# Fitting a minibinder to an MmcQ/YjbR family protein

The surface this binder covers is built mainly from two helices. One carries glutamates and a glutamine, then an alanine and a leucine, before turning into a loop. The other offers a proline and further glutamines. They belong to the target, an MmcQ/YjbR family DNA-binding protein from Pseudomonadota.

Target sequence: MMTLRHKKGITYDIFVKMALAIPGVGESTSYGTCALKVKGKLMARLKEDGQSVVLRTSWEAREQRLALYPEVFYLTGHYRSHPWILMRLNTASSSLAKPAIIHAWQQCAS

The starting minibinder, 73 residues long: PPSFDFSGFSREQLRAKLAHARRLLREAEREIARVERRPDRGGAASRERLARLRRAYRSLQREIAALERALRQ

The two are predicted to dock like this:
């Protein structure tokens, strides 16, 4: 039963597995934490506290996610003027994380 | 001001973006309705929440229209 449904929250390992399914995505490190890159561009990285992932985003997609899913997606002041969004791993579902991962990949591939 | 630039996306990618945007639009509509039914719907926090949701809703409408136009090309 549990293998057919994602419980609330995901681990970083699950996040990485979903991202690595996309062609061209590779694991790396950035400033001492785990990161994902595509075509040499930083797509995502694990925050220093291990509880959130920073994802590349368009401004429009950021506004939409912050409005619709504030329990999962947020900003800190550091990221306000840059096209990034933070995602809390412990409240994200795969159904919210997967589209955000694909979007981040598309931002880097363009 | 940001705009919708779909250059470089395949038609399959555009269809996926459209399906996702339509799902988010439905979710925004549901969330707006939920907030509007609350007893505190006239309060400052609810008004701010609604303003954010309505901006997201309009953004999604524009994105959907642009994606529909791009897929008709």
């Amino acid at each position: 039963m549990m293998t057919l449904r994602h419980k609330k929250g995901i681990t970083y390992d699950i996040f990485v597995k979903m991202a690595l399914a996309i062609p061209g995505v590779g694991e790396s490190t950035s400033y001492g934490t785990c990161a994902l890159k595509v075509k040499g561009k930083l797509m995502a990285r694990l925050k220093e506290d291990g509880q959130s992932v920073v994802l590349r985003t368009s401004w429009e997609a950021r506004e939409q996610r912050l409005a619709l899913y504030p329990e999962v997606f947020y900003l800190t002041g550091h990221y306000r003027s840059h096209p990034w969004i933070l995602m809390r791993l412990n409240t994200a579902s795969s159904s919210l994380a997967k589209p955000a991962i694909i979007h981040a990949w598309q931002q880097c591939a363009s | 001001p940001p705009s919708f630039d779909f250059s470089g996306f395949s038609r399959e990618q555009l269809r996926a973006k459209l399906a996702h945007a339509r799902r988010l639009l439905r979710e925004a509509e549901r969330e707006i309705a939920r907030v509007e039914r609350r007893p505190d719907r006239g309060g400052a926090a609810s008004r701010e929440r609604l303003a954010r949701l309505r901006r997201a809703y309009r953004s999604l409408q524009r994105e959907i229209a642009a994606l529909e136009r791009a897929l008709r090309q």

Every structure here is computed, and designs are judged by prediction, with no measured affinities involved. Each trial mutates the incumbent, the best design so far, and is compared with it.

## Helix 2 along the target's Q64

Trial 1 makes A56→L on the binder's helix 2, where alanine rests against the target's Q64. The predicted loss is large. Leucine reaches both Q64 and L68 of the target, but the binder moves and gives up its contacts with the target's P99 and Q106. The extra bulk probably pushes it out of place.

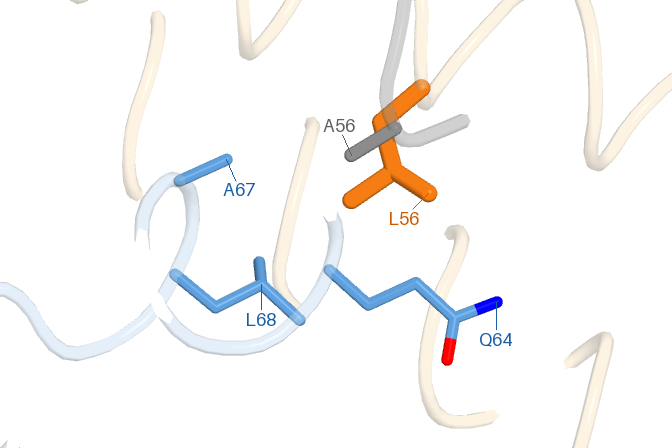
A56→L beside the target's Q64, A67 and L68, with the old side chain in gray, the new one in orange and target residues in blue. Each close-up shows one of several predicted models, with close polar atoms joined by dashes; a bond that most other predictions lack is treated as absent in the text.

Trial 2 tries L53→I, replacing a leucine that lies against the target's A67 and L68. The mutation is predicted to be neutral. Isoleucine only grazes those residues, so this contact seems to tolerate some loosening.

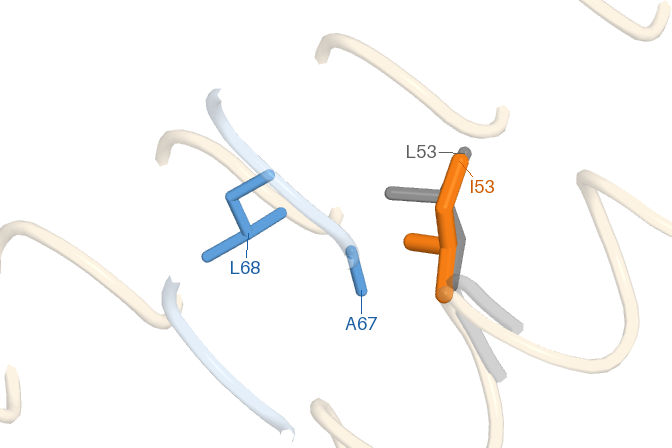
L53→I with the target's A67 and L68.

In trial 3, A56→I again replaces the alanine touching the target's Q64. It ranks far worse. Isoleucine keeps that contact, but the binder's S59 and E63 lose their hydrogen bonds to Q64, and its L53 leaves the target's A67. A branched side chain likely needs more room than this spot offers.

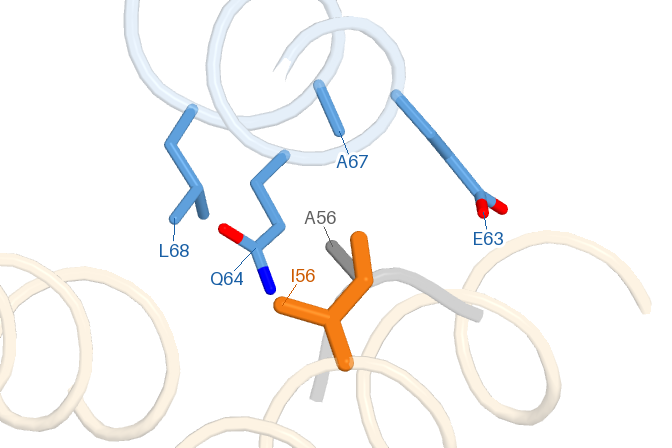
A56→I near the target's E63, Q64, A67 and L68.

## The N-terminal loop and the two helices

Trial 4 pairs S3→N with F9→Y in the binder's N-terminal loop. The serine brushes the target's E60, and the phenylalanine leans on the target's Q106. This design is predicted to bind better and becomes the incumbent, carrying both mutations forward. The contacts stay much the same. Tyrosine's hydroxyl may suit the polar surroundings, but neither mutation can be credited alone.

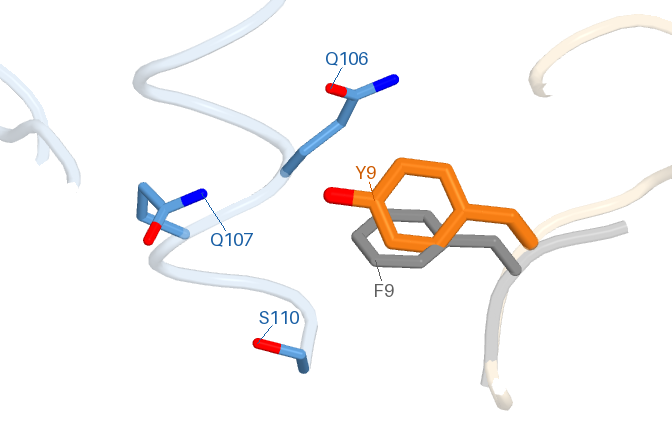
F9→Y alongside the target's Q106, Q107 and S110.

Trial 5 combines H20→E, on helix 1 against the target's P99, with A56→L at the target's Q64. Together they are predicted to diminish binding sharply. Glutamate finds no lasting partner, leucine again reaches the target's L68, and the binder slides, pulling its Y9 and L24 off their contacts. A56→L does similar damage alone, so the glutamate's share is unclear.

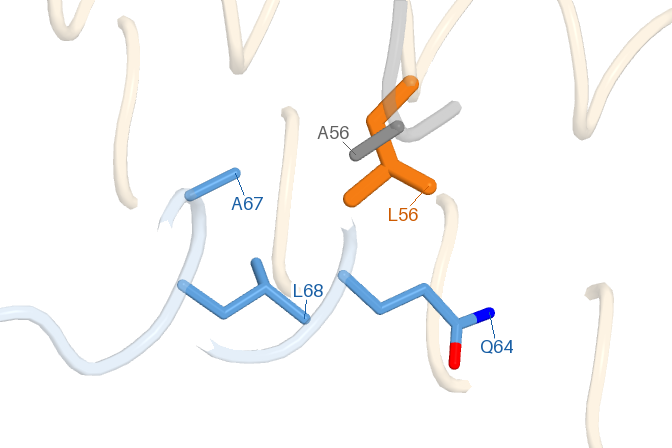
A56→L with the target's Q64, A67 and L68.

The binder's L60 also sits against the target's Q64, and trial 6 makes L60→F. The design ranks much worse. The ring extends to the target's L68, while the binder's L53 and A56 lose hold of the target's A67 and Q64, respectively. It may be propping helix 2 away from the surface.

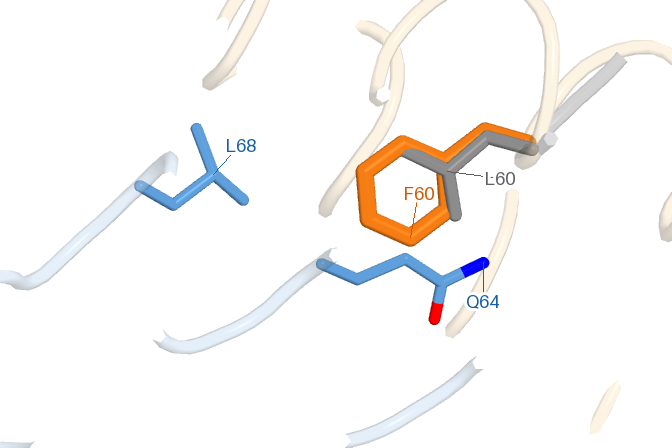
L60→F next to the target's Q64 and L68.

Trial 7 makes N3→L and L60→A, replacing residues that skim the target's E60 and press on its Q64, respectively. A large predicted loss follows. The new leucine has no stable contact, alanine hardly reaches Q64, and the binder's E63 loses its hydrogen bond to that glutamine. Too little bulk at position 60 is a plausible cause, though it is not tested alone.

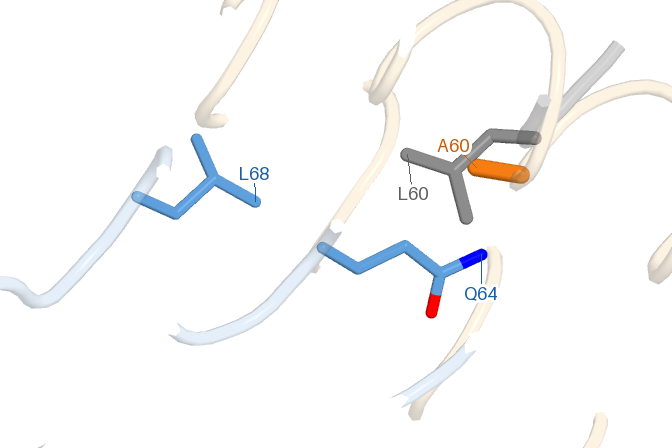
L60→A and the target's Q64 and L68.

Trial 8, N3→R, replaces the asparagine just within reach of the target's E60. The ranking holds about level. Arginine lies against E60 and forms a salt bridge, but an exposed charge pair near a chain end may gain little over contact with water.

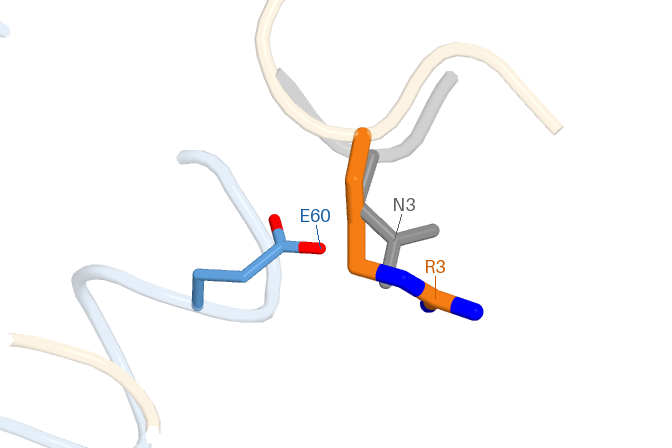
N3→R beside the target's E60.

For trial 9, H20→I replaces the histidine resting on the target's P99. It is predicted to be deleterious. Isoleucine still touches P99, so the contacts offer no clear explanation. A flat ring may simply fit against proline better.

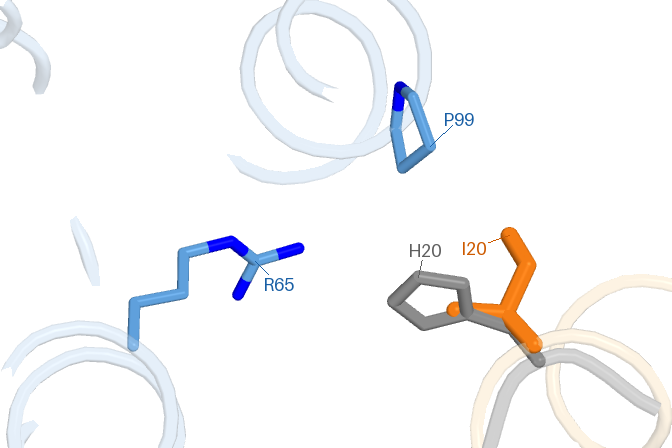
H20→I near the target's R65 and P99.

Trial 10 introduces F4→R, where phenylalanine lies along the target's E60. Predicted binding is essentially unchanged. Arginine makes no persistent contact despite its complementary charge, which suggests that the ring's contact contributes little.

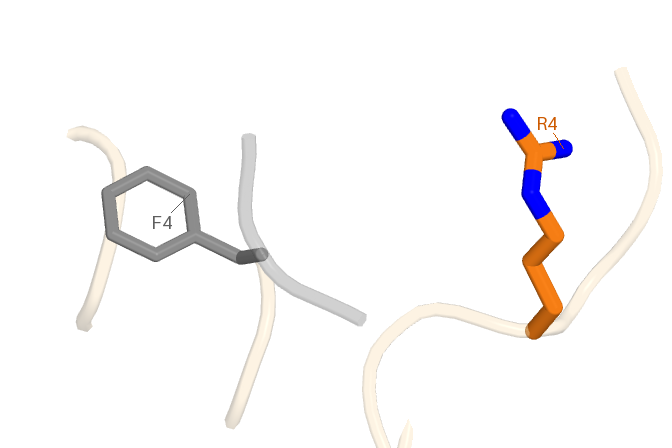
F4→R, with the old binder laid onto the new pose and no target residue near enough to draw.

## The Q106 edge and the middle of helix 2

Trial 11 makes K17→N on helix 1. This lysine hydrogen-bonds to the target's Q106 in the starting design, but in the incumbent it only grazes the target's H103 and Q106. The mutation is predicted to boost binding, and the design becomes the incumbent. Asparagine just brushes Q106, so no new contact explains the gain. Shedding a long, charged side chain with no firm partner may help.

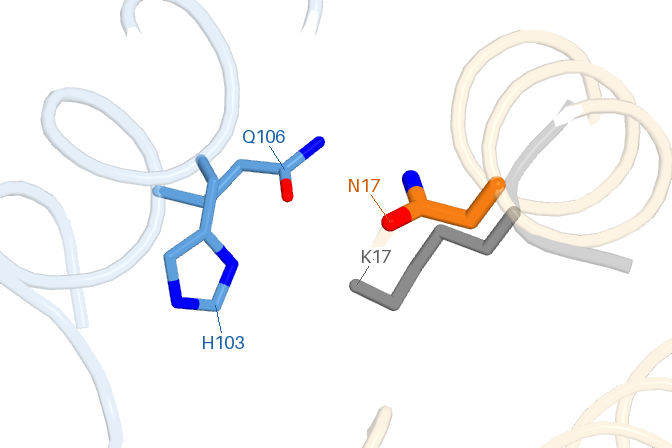
K17→N with the target's H103 and Q106.

Trial 12 couples Q13→E, in light contact with the target's W105 and Q106, to Y57→K, which has no regular partner on the target. The pair ranks about even with the incumbent. Glutamate keeps the faint contacts and lysine adds none, while the binder's E27 leaves the target's Y69. Both positions appear peripheral.

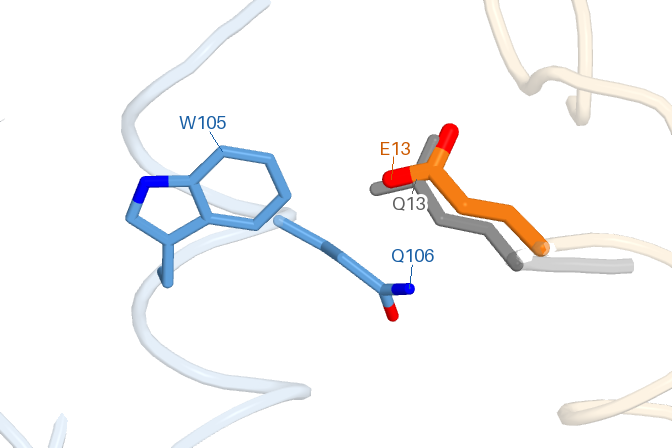
Q13→E beside the target's W105 and Q106.

Trial 13 brings R55→P and A56→I. The arginine forms a salt bridge with the target's E63, and the alanine meets the target's Q64. The result is predicted to bind far worse. The bridge disappears, isoleucine touches both target residues, and the binder's S59 loses its hydrogen bond to Q64. Proline tends to disrupt helices, but A56→I alone could account for a large loss.

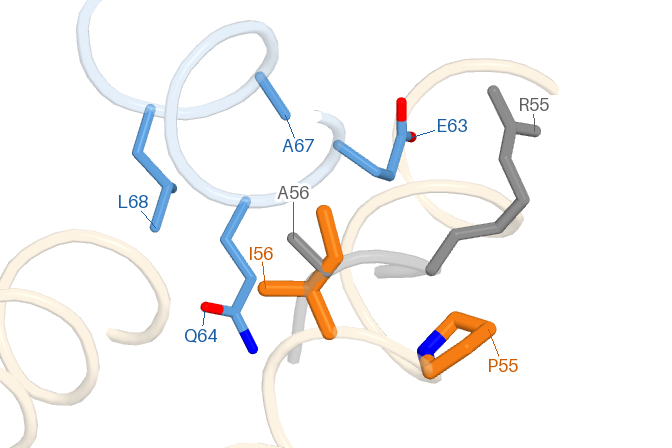
R55→P and A56→I near the target's E63, Q64, A67 and L68.

In trial 14, R52→Q replaces an arginine that scarcely reaches the target's A67. The predicted effect is neutral. Glutamine settles against A67, while the binder's E27 and A56 lose contact with the target's Y69 and Q64, respectively. These changes may offset each other.

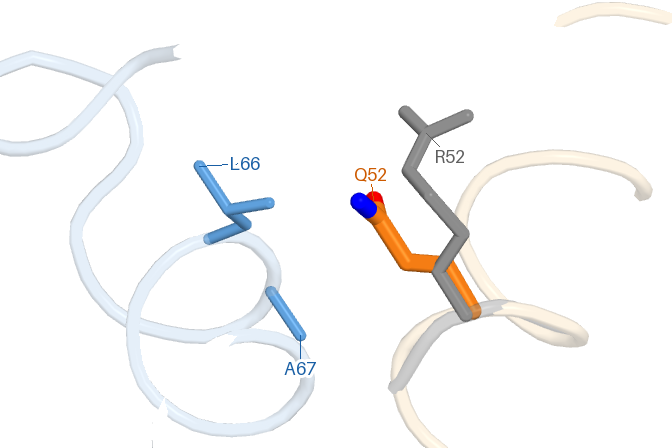
R52→Q with the target's L66 and A67.

Trial 15 joins N17→K, at the fringe of the target's Q106, with L53→I, against the target's A67. It ranks worse. Lysine only skims the target's H103, and isoleucine sits loosely by the target's A67 and L68. Given trials 2 and 11, the returning lysine is the likelier cause.

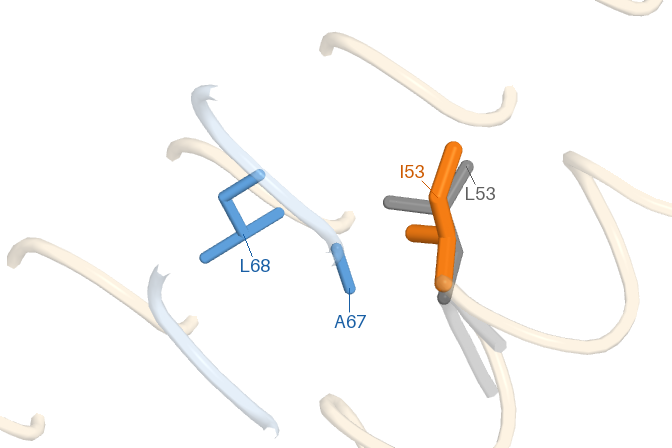
L53→I beside the target's A67 and L68.

Trial 16 tests Q13→E alone, replacing the glutamine that brushes the target's W105 and Q106. There is no appreciable predicted gain or loss. Glutamate touches them just as lightly, probably leaving its charge exposed to water.

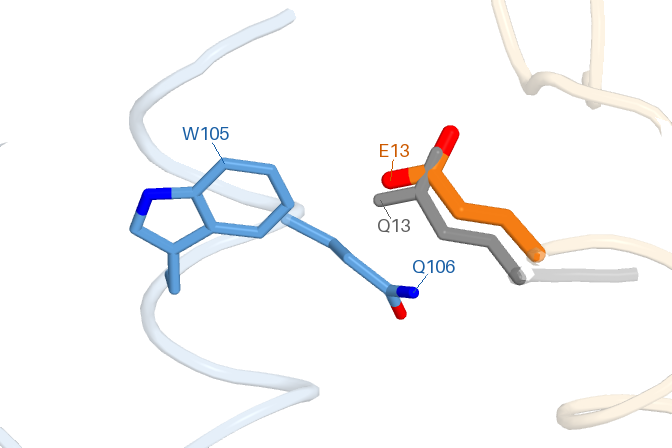
Q13→E and the target's W105 and Q106.

Trial 17 makes N17→F, near the target's Q106, and A56→P, against the target's Q64. The design ranks far worse. No reliable arrangement of the complex emerges, so new contacts cannot be read. Proline may distort helix 2 at a close contact, though the phenylalanine could also contribute.

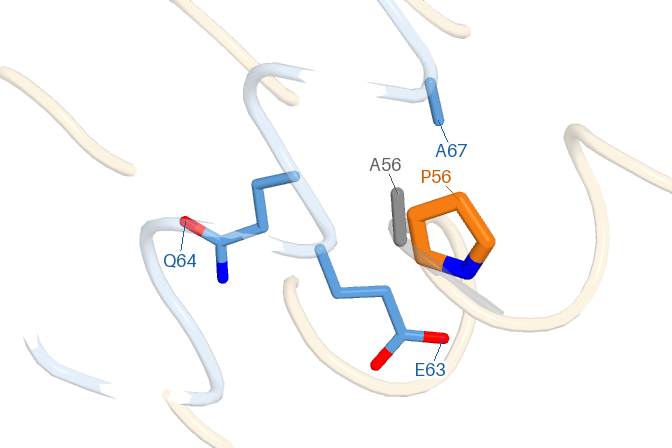
A56→P with the target's E63, Q64 and A67.

Trial 18 combines N17→S and R55→P, replacing a faint contact with the target's Q106 and the salt bridge to its E63. The pair is predicted to be strongly deleterious. Neither new residue keeps a partner, and the binder's E27 and L53 part from the target's Y69 and A67, respectively. A disturbed helix and a missing bridge are likely causes, but the serine's role is unresolved.

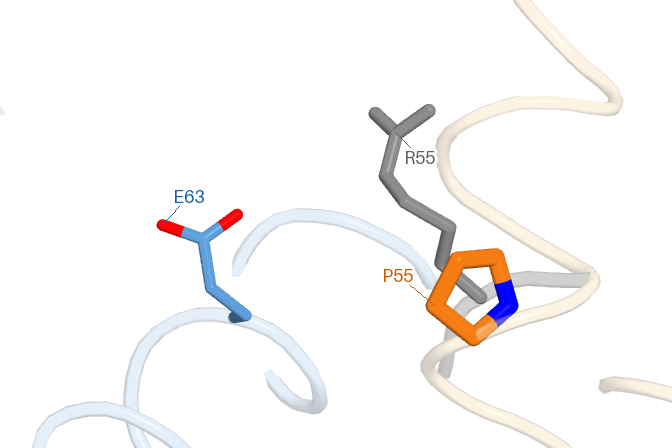
R55→P next to the target's E63.

## The rings facing Q106 and P99

Trial 19 makes Y9→F and H20→R, whose original rings rest on the target's Q106 and P99, respectively. The outcome is a predicted loss. Both contacts survive, but arginine brings its positive charge close to the target's R65. That repulsion, the missing tyrosine hydroxyl, or both may be responsible.

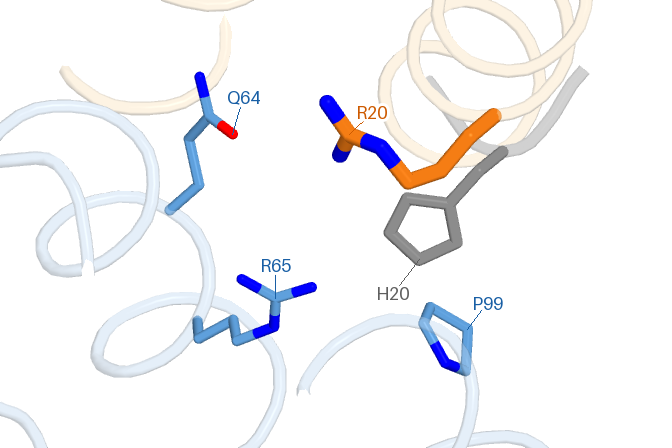
H20→R among the target's Q64, R65 and P99.

## What this surface wants

The best design is the incumbent from trial 11, carrying S3→N, F9→Y and K17→N. It ranks better than the start, and its interface is predicted with confidence.

Final sequence: PPNFDFSGYSREQLRANLAHARRLLREAEREIARVERRPDRGGAASRERLARLRRAYRSLQREIAALERALRQ

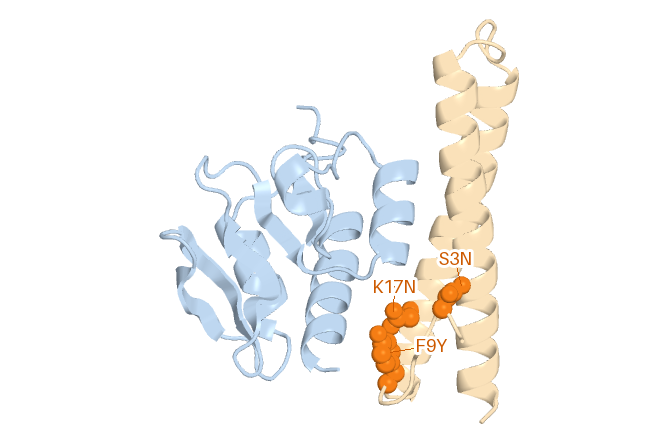
The whole final complex, with the target in pale blue, the binder in pale orange and side chains that differ from the start as orange spheres.

The predictions favor a close fit around the target's Q64: a small alanine at binder position 56, a medium-sized leucine at 60, and hydrogen bonds from the binder's S59 and E63. Nearby, the binder's R55 pairs with the target's E63, and its L53 and R49 meet the side chain and backbone of the target's A67. The binder's L24 and E27 cover the target's L68 and Y69, though neither is varied here.

Toward the other target helix, the preferred design has histidine at binder position 20 against P99, tyrosine at 9 against Q106, and a short, neutral asparagine at 17. Tyrosine's own contribution is never isolated. Binder positions 3, 4, 13, 52 and 57 each tolerate a substitution, and an added salt bridge to the target's E60 brings no predicted benefit.

The predictions argue against extra bulk at 56 or 60 and, less directly, against shrinking 60, putting proline in helix 2, or placing positive charge beside the target's R65.